The target is cell division protein ZapA from Ferroacidibacillus organovorans.

Target sequence: MDSDPRKRVQVEIFGHSYQVRGSNDPERVIRLAERVDQAMNRIFEQHPRLDSHALAVLAALNFAEEYDALETEYDALLEALERDAGIVKKEEESKG

Starting minibinder: PRRRRRRRYVFEFELGGDDGEEFIIEIEADDDDEDADDFVLLAGVLFVLLLARDAGDPDAFRFALDFFFFLFREFARRRREEEEEEE

The two are predicted to dock like this:
């Protein structure tokens, strides 16, 4: 199984099947698909009359919120590294 | 009734800085149910978004998020055009 050059993993997200190829870690693919499925099912349980497009948007916003928190910490780290690295960021819009 | 044309959507993308993993996600959708196809595509892009986050690839994550909302707006525009045509 692991020696197959085109590893195939079939996952289900909210009742629909997706075929995924190319991953070197099929367990990761399965785990992440389950996270999307769980997020969608959680939203559906709370709002069972929501149409499917709105359901997808709410799931996207949940994941985007996680990204926004990470980006804030990442930007702070980048600023500190630029200050200490001696590769001085040129005087840009920070003066505006 | 016979089987109508099916659409196959293929997403090819590369994730991960060091590993550079290449992913191919294939989705078979029923051409006759555009609303169900829209949802399947949107959910597939959410899956790509989580793959990008897990890979620690913030550029791919932002791209997938932007692509998700691009598709959402395109699908909303198509539905609006269909409503106008019916009138």
């Amino acid at each position: 199984m692991d020696s197959d050059p085109r590893k195939r993993v079939q996952v289900e997200i909210f009742g629909h099947s997706y075929q995924v190829r190319g991953s070197n870690d099929p367990e990761r693919v399965i785990r992440l698909a389950e996270r999307v499925d769980q997020a969608m099912n959680r939203i559906f349980e709370q709002h069972p009359r929501l149409d499917s497009h709105a359901l997808a948007v709410l799931a996207a916003l949940n994941f985007a919120e996680e990204y926004d928190a990470l980006e804030t910490e990442y930007d702070a780290l980048l600023e500190a590294l630029e200050r200490d690295a001696g590769i001085v960021k040129k005087e840009e819009e920070s003066k505006g | 009734p016979r089987r109508r044309r099916r659409r196959r959507y293929v997403f090819e993308f590369e994730l991960g800085g060091d590993d550079g993993e290449e992913f191919i996600i294939e989705i078979e959708a029923d051409d006759d149910d555009e609303d169900a196809d829209d949802f399947v595509l949107l959910a597939g892009v959410l899956f790509v978004l989580l793959l990008a986050r897990d890979a620690g690839d913030p550029d791919a994550f932002r791209f997938a998020l932007d692509f998700f909302f691009f598709l959402f707006r395109e699908f909303a525009r198509r539905r609006r055009e269909e409503e106008e045509e019916e009138e």

Every structure and outcome here is computed, not measured in an experiment.

## Mutant 1

Q: Binder Ile27 and Val40 touch target Tyr18, while binder Arg53 pairs with target Glu66 but sits near target Arg35. Do I27F, V40R and R53A help, hurt or change nothing?

A: They help predicted binding greatly, making this mutant the incumbent, the design to build on. Phe27 and Arg40 keep contact with target Tyr18, and Ala53 meets target Tyr67. Relieving repulsion between the arginines may contribute, though no substitution is tested alone.

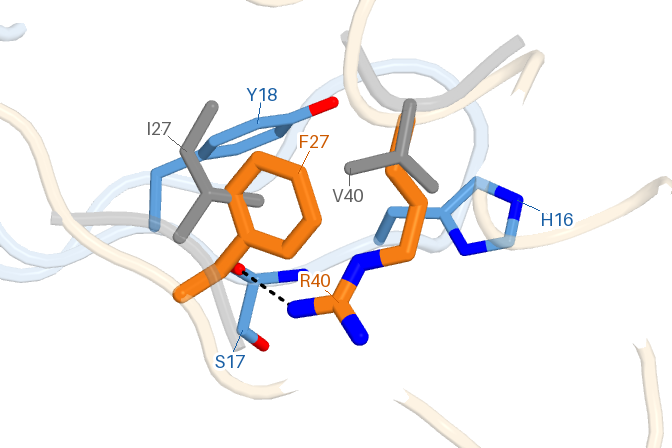
V40R and I27F, with old side chains gray, new ones orange, and target His16, Ser17 and Tyr18 blue. Only one of the repeated predictions is pictured each time, with dashes for its possible hydrogen bonds; the text follows the consensus of the predictions, so the two can differ.

## Mutant 2

Q: Binder Glu22 grazes target Arg21, Asp54 pairs with target Arg28, and Phe68 covers target Ala56, Val57 and Ala60. Is binding worse or better with E22H, D54E and F68L?

A: Far worse, by prediction. Glu54 switches its salt bridge to target Arg31, and the smaller Leu68 loses target Ala56. Either change could be costly.

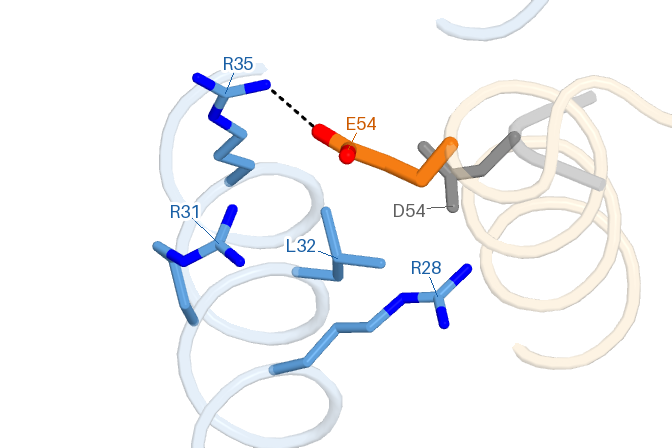
D54E beside target Arg28, Arg31 and Leu32.

## Mutant 3

Q: Binder Arg40 touches target His16, Asp54 pairs with target Arg28, and binder Ala60 has no lasting contact. Do R40M, D54E and A60G improve or worsen binding?

A: They worsen predicted binding sharply. Met40 rests against target His16 and Tyr18, and Glu54 again turns to target Arg31. Appearing in both losses makes the longer acid a suspect, without proving it responsible.

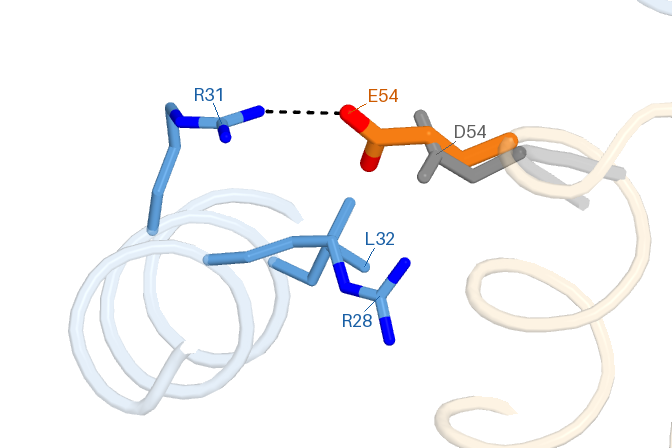
D54E near target Arg28 and Arg31, with the old binder laid onto the new pose.

## Mutant 4

Q: Binder Glu12 makes no steady contact, Gly44 brushes target Tyr18, and Phe47 nestles among target Ile13, Val20, Val29, Leu32 and Ala33. Is binding preserved with E12F, G44V and F47V?

A: Yes, predicted binding is essentially preserved, and the incumbent stays. Val47 keeps only target Ala33, while Val44 leans on target Tyr18, perhaps offsetting the loss.

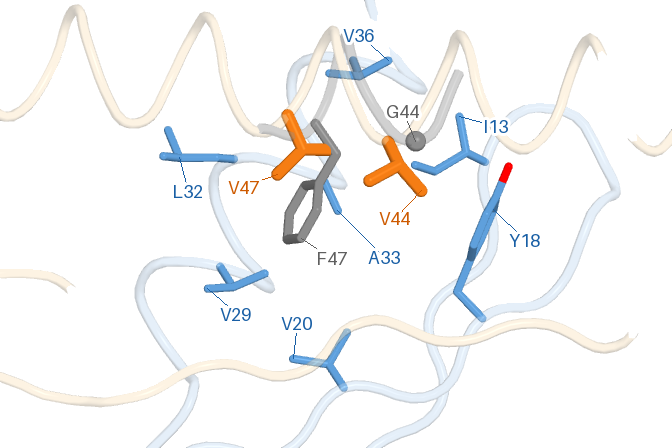
F47V and G44V among target Tyr18, Val20, Leu32 and Ala33.

## Mutant 5

Q: Binder Ile24, Phe27 and Phe69 touch target Arg21, Tyr18 and Leu61 respectively, and Phe47 fills that nonpolar pocket. Would I24V, F27M, F47K and F69Y disrupt binding?

A: Yes, predicted binding is severely disrupted, with no reliable bound structure. Burying lysine's charge among hydrocarbon side chains is a plausible cause.

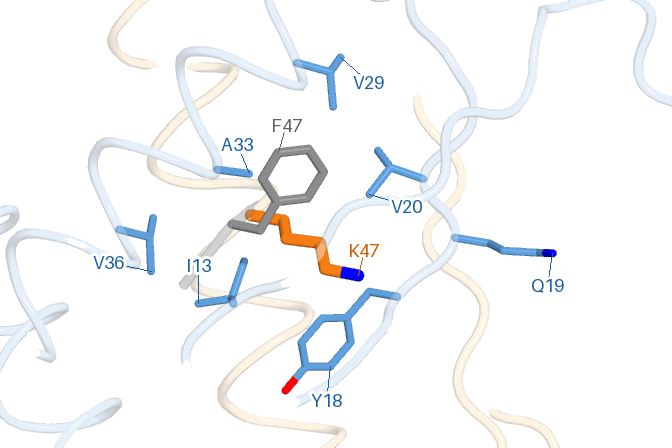
F47K with target Ile13, Val20, Val29 and Ala33.

## Mutant 6

Q: Binder Phe68 and Phe69 cover the target helix around Ala60 and Leu61, and Arg79 hydrogen-bonds to target His53. What's the verdict on F68H, F69T and R79Q?

A: Unfavorable: much weaker predicted binding. The binder's placement becomes uncertain, possibly because polar side chains make a poor cover for this greasy surface.

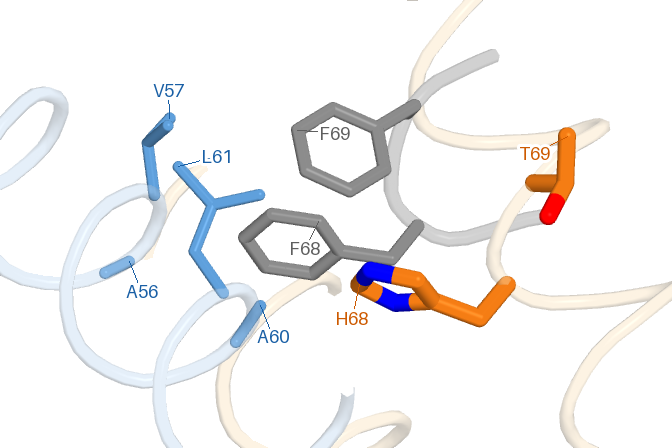
F68H and F69T against target Ala56, Val57, Ala60 and Leu61.

## Mutant 7

Q: Binder Glu22 is peripheral, Phe39 sits among target Phe14, His16, Met40 and Ser52, and Phe68 lies on target Val57. How do E22I, F39Y and F68Y rate: helpful, harmful or neutral?

A: Very harmful in the prediction, which yields no convincing complex. Each tyrosine adds a hydroxyl that may find neither room nor a hydrogen-bond partner.

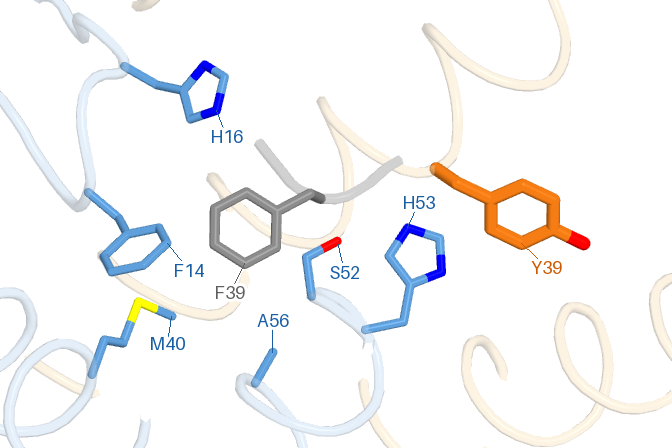
F39Y laid onto the earlier pose, near target Phe14, His16 and Met40.

## Mutant 8

Q: Binder Ile24 pairs its backbone with target Arg21, while binder Glu22 and Gly44 only skim the target and Ala60 has no steady partner. Is binding worse or better with E22I, I24T, G44A and A60G?

A: Better, as modelled, and all four carry forward. Thr24 keeps the strand pairing, and both it and the Ile22 backbone hydrogen-bond to target Arg6. Ala44 settles against target Tyr18. Together these may secure the target's strand region.

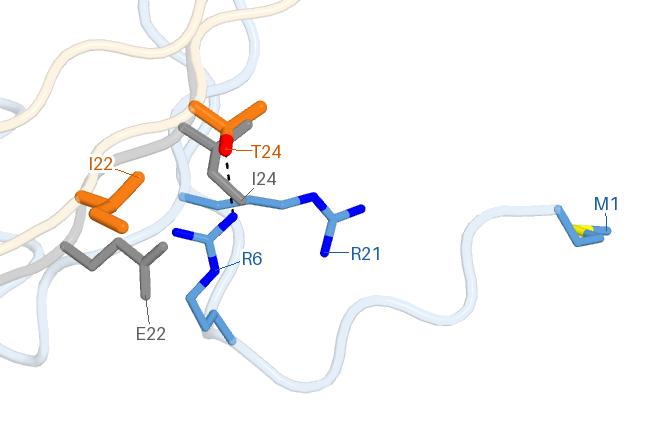
I24T and E22I beside target Met1, Arg6 and Arg21.

## Mutant 9

Q: Binder Leu51 touches target Leu32, and binder Phe68 and Phe69 share target Val57. Do L51A, F68N and F69L improve or worsen binding?

A: They worsen predicted binding. All three replacements scarcely reach the target, suggesting that the lost nonpolar bulk matters.

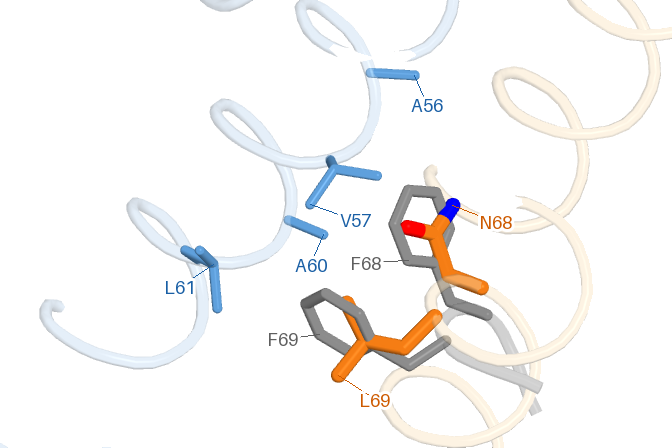
F68N and F69L facing target Val57, Ala60 and Leu61.

## Mutant 10

Q: Binder Ile22 hydrogen-bonds to target Arg6, Leu42 and Leu46 touch target Ala56, and Ala43 grazes target Met40. Is binding preserved with I22Y, L42R, A43E and L46A?

A: No, predicted binding is greatly reduced, and no dependable arrangement emerges. Adding charges while removing a leucine probably spoils the interface's hydrophobic center.

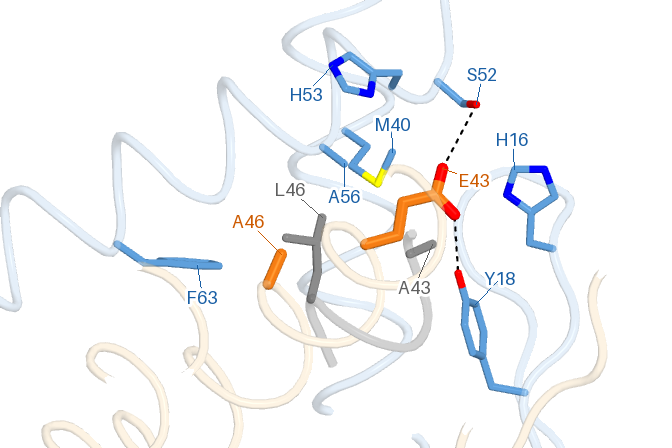
A43E and L46A near target Met40, Ala56 and Phe63.

## Mutant 11

Q: Binder Glu21 and Glu26 form salt bridges with target Arg28 and Arg21 respectively, and Ala44 touches target Tyr18. Would E21Q, E26D and A44V disrupt binding?

A: Yes, computed binding weakens. Asp26 and Val44 keep those partners, but neutral Gln21 loses its salt bridge, which may explain part of the decline.

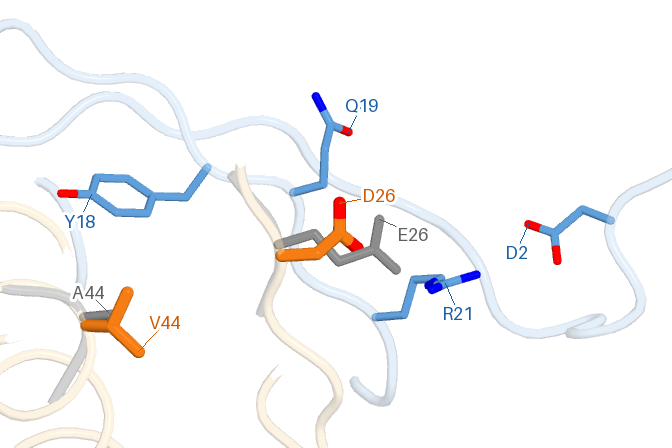
E26D and A44V with target Tyr18, Gln19 and Arg21.

## Mutant 12

Q: Binder Phe27 touches target Tyr18, Phe39 and Leu42 share target Ala56, and Phe61 covers target Ala64 and Tyr67. What's the verdict on F27Y, F39I, L42V and F61L?

A: Unfavorable: weaker modelled binding. Tyr27 keeps its partner, but Ile39 retains only target Phe14 and Ser52, Val42 loses target His53, and Leu61 shifts to target Ala69 and Leu70. The smaller side chains probably fit less snugly.

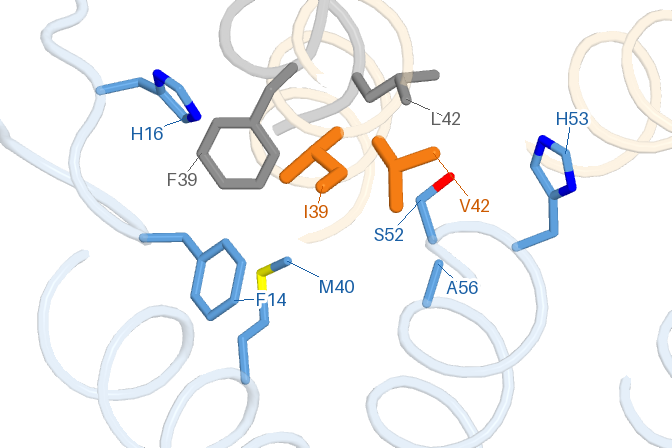
F39I and L42V among target Phe14, Ser52, His53 and Ala56.

## Mutant 13

Q: Binder Asp30, Asp37 and Ala76 have no persistent target contacts. Do D30P, D37A and A76E help, hurt or change nothing?

A: They help predicted binding, giving a new incumbent. Glu76 hydrogen-bonds to target His53 despite lying near target Asp51, and binder Ala43 and Leu46 now reach target Met40. The new bond may contribute, while any effect of Pro30 or Ala37 is presumably indirect.

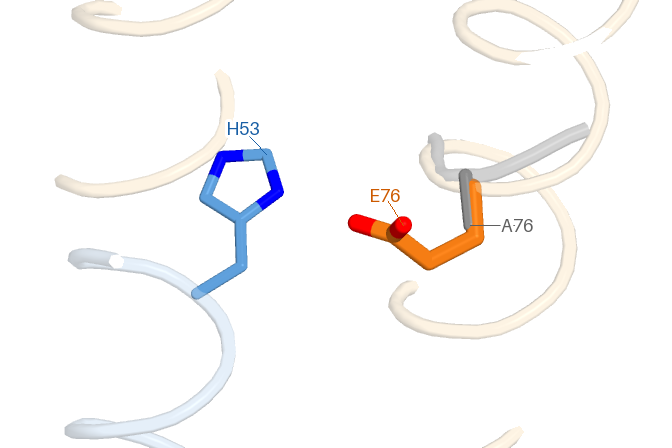
A76E beside target His53.

## Mutant 14

Q: Binder Arg40 hydrogen-bonds to target His16, Ala53 touches target Tyr67, and Leu46 lies among target Val36, Met40, Ala59 and Phe63. Is binding worse or better with R40L, L46K and A53K?

A: Far worse in the prediction, with no trustworthy placement. Lys46 would probably bury a charge, and Lys53 may restore repulsion with target Arg35.

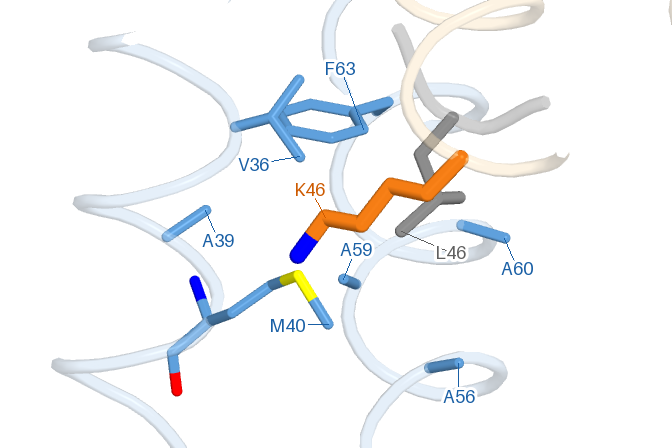
L46K laid onto the earlier pose, among target Val36, Met40 and Phe63.

## Mutant 15

Q: Binder Ala43 and Leu46 touch target Met40, Leu51 meets target Leu32, and Glu76 bonds to target His53. Do A43L, L46W, L51F and E76K improve or worsen binding?

A: They worsen predicted binding greatly. The larger residues reach new partners, including target Ile13, Ala39 and Val29, but Lys76 loses its grip and binder Leu42 leaves target Ala56. Crowding or the lost hydrogen bond may outweigh the added contacts.

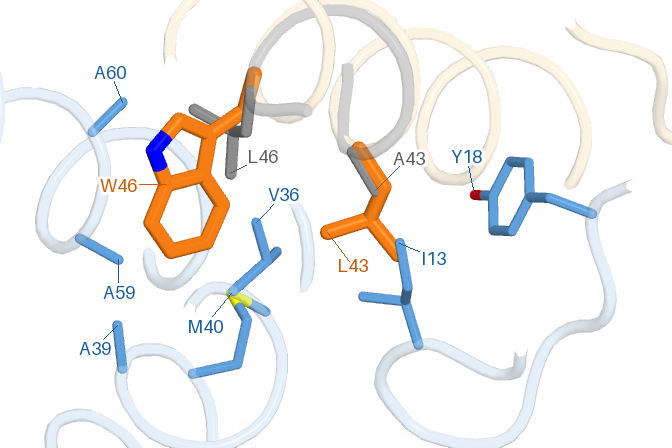
L46W and A43L near target Ile13, Ala39 and Met40, with the old binder laid onto the new pose.

## Mutant 16

Q: Binder Phe47 occupies its nonpolar pocket, Leu49 touches target Ala60, and Phe67 has no steady target contact. Is binding preserved with F47L, L49I and F67L?

A: Yes, modelled binding is essentially preserved, and the incumbent stays. Leu47 keeps target Leu32 and Ala33, while Ile49 loses contact. The pocket again seems to accept a smaller hydrophobic residue.

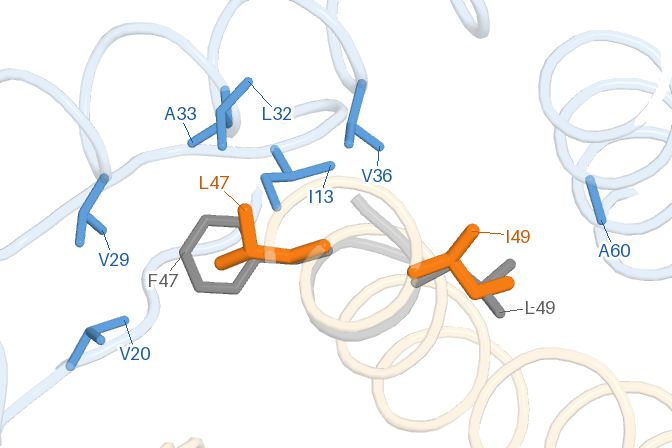
F47L and L49I with target Leu32, Ala33 and Ala60.

## Mutant 17

Q: Binder Phe23 lies on target Gly22 and Ser23, Phe61 on target Ala64 and Tyr67, and Phe72 on target His53 and Val57. Would F23W, F61N and F72E disrupt binding?

A: Yes, predicted binding is badly disrupted, leaving the complex unresolved. Trading two aromatic rings for polar groups likely removes useful packing, and tryptophan may also fit poorly.

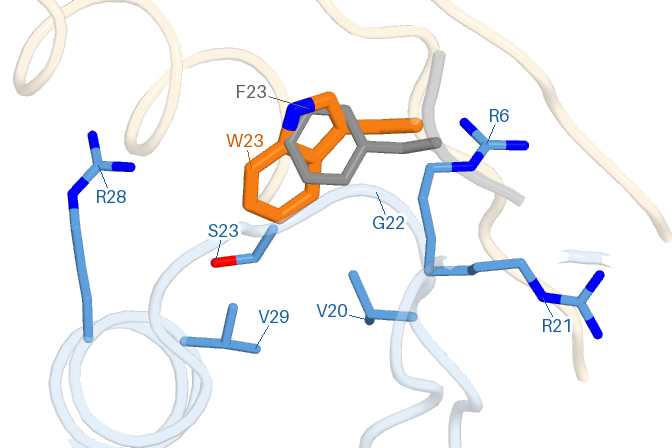
F23W near target Arg21, Gly22 and Ser23.

## What ZapA wants from a binder

The best design is mutant 13, which also carries the substitutions of mutants 1 and 8. It is predicted to bind far better than the starting design, with a confidently modelled interface.

Final sequence: PRRRRRRRYVFEFELGGDDGEIFTIEFEAPDDDEDAADFRLLAAVLFVLLLAADAGDPDGFRFALDFFFFLFREFERRRREEEEEEE

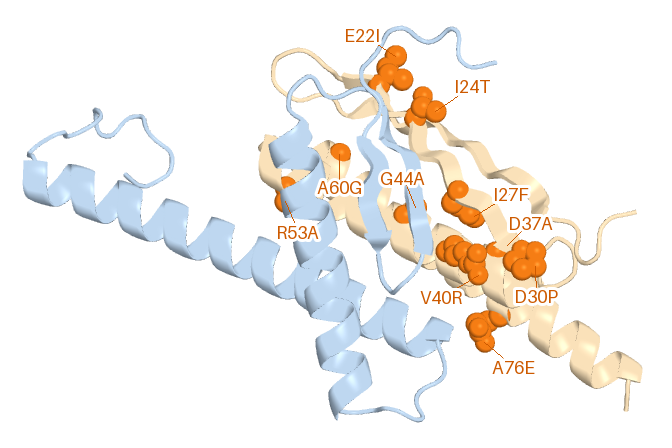
The final complex, with the target pale blue, the binder pale orange and side chains that differ from the start as orange spheres.

The predictions favor a binder strand paired with the target's strand, alongside two helices covering its nonpolar surface. Binder positions 24 and 26 supply backbone hydrogen bonds to target Arg21 and Gln19, while binder Phe27, Arg40 and Ala44 gather around target Tyr18.

Because substitutions come in groups, individual preferences are inferences. The binder's core appears to want phenylalanine at 39, leucine at 42 and 46, and a small residue at 43. Position 47 tolerates phenylalanine, leucine or valine. On the second helix, the favored designs keep phenylalanines at 61, 68, 69 and 72.

At the rim, the predictions favor binder Glu21 and Asp54 facing target Arg28, Thr24 reaching target Arg6, and Glu76 reaching target His53. They disfavor designs with charges or extra bulk in the core, polar replacements for the helical phenylalanines at the interface, glutamate at binder position 54, or a positive charge at binder position 53.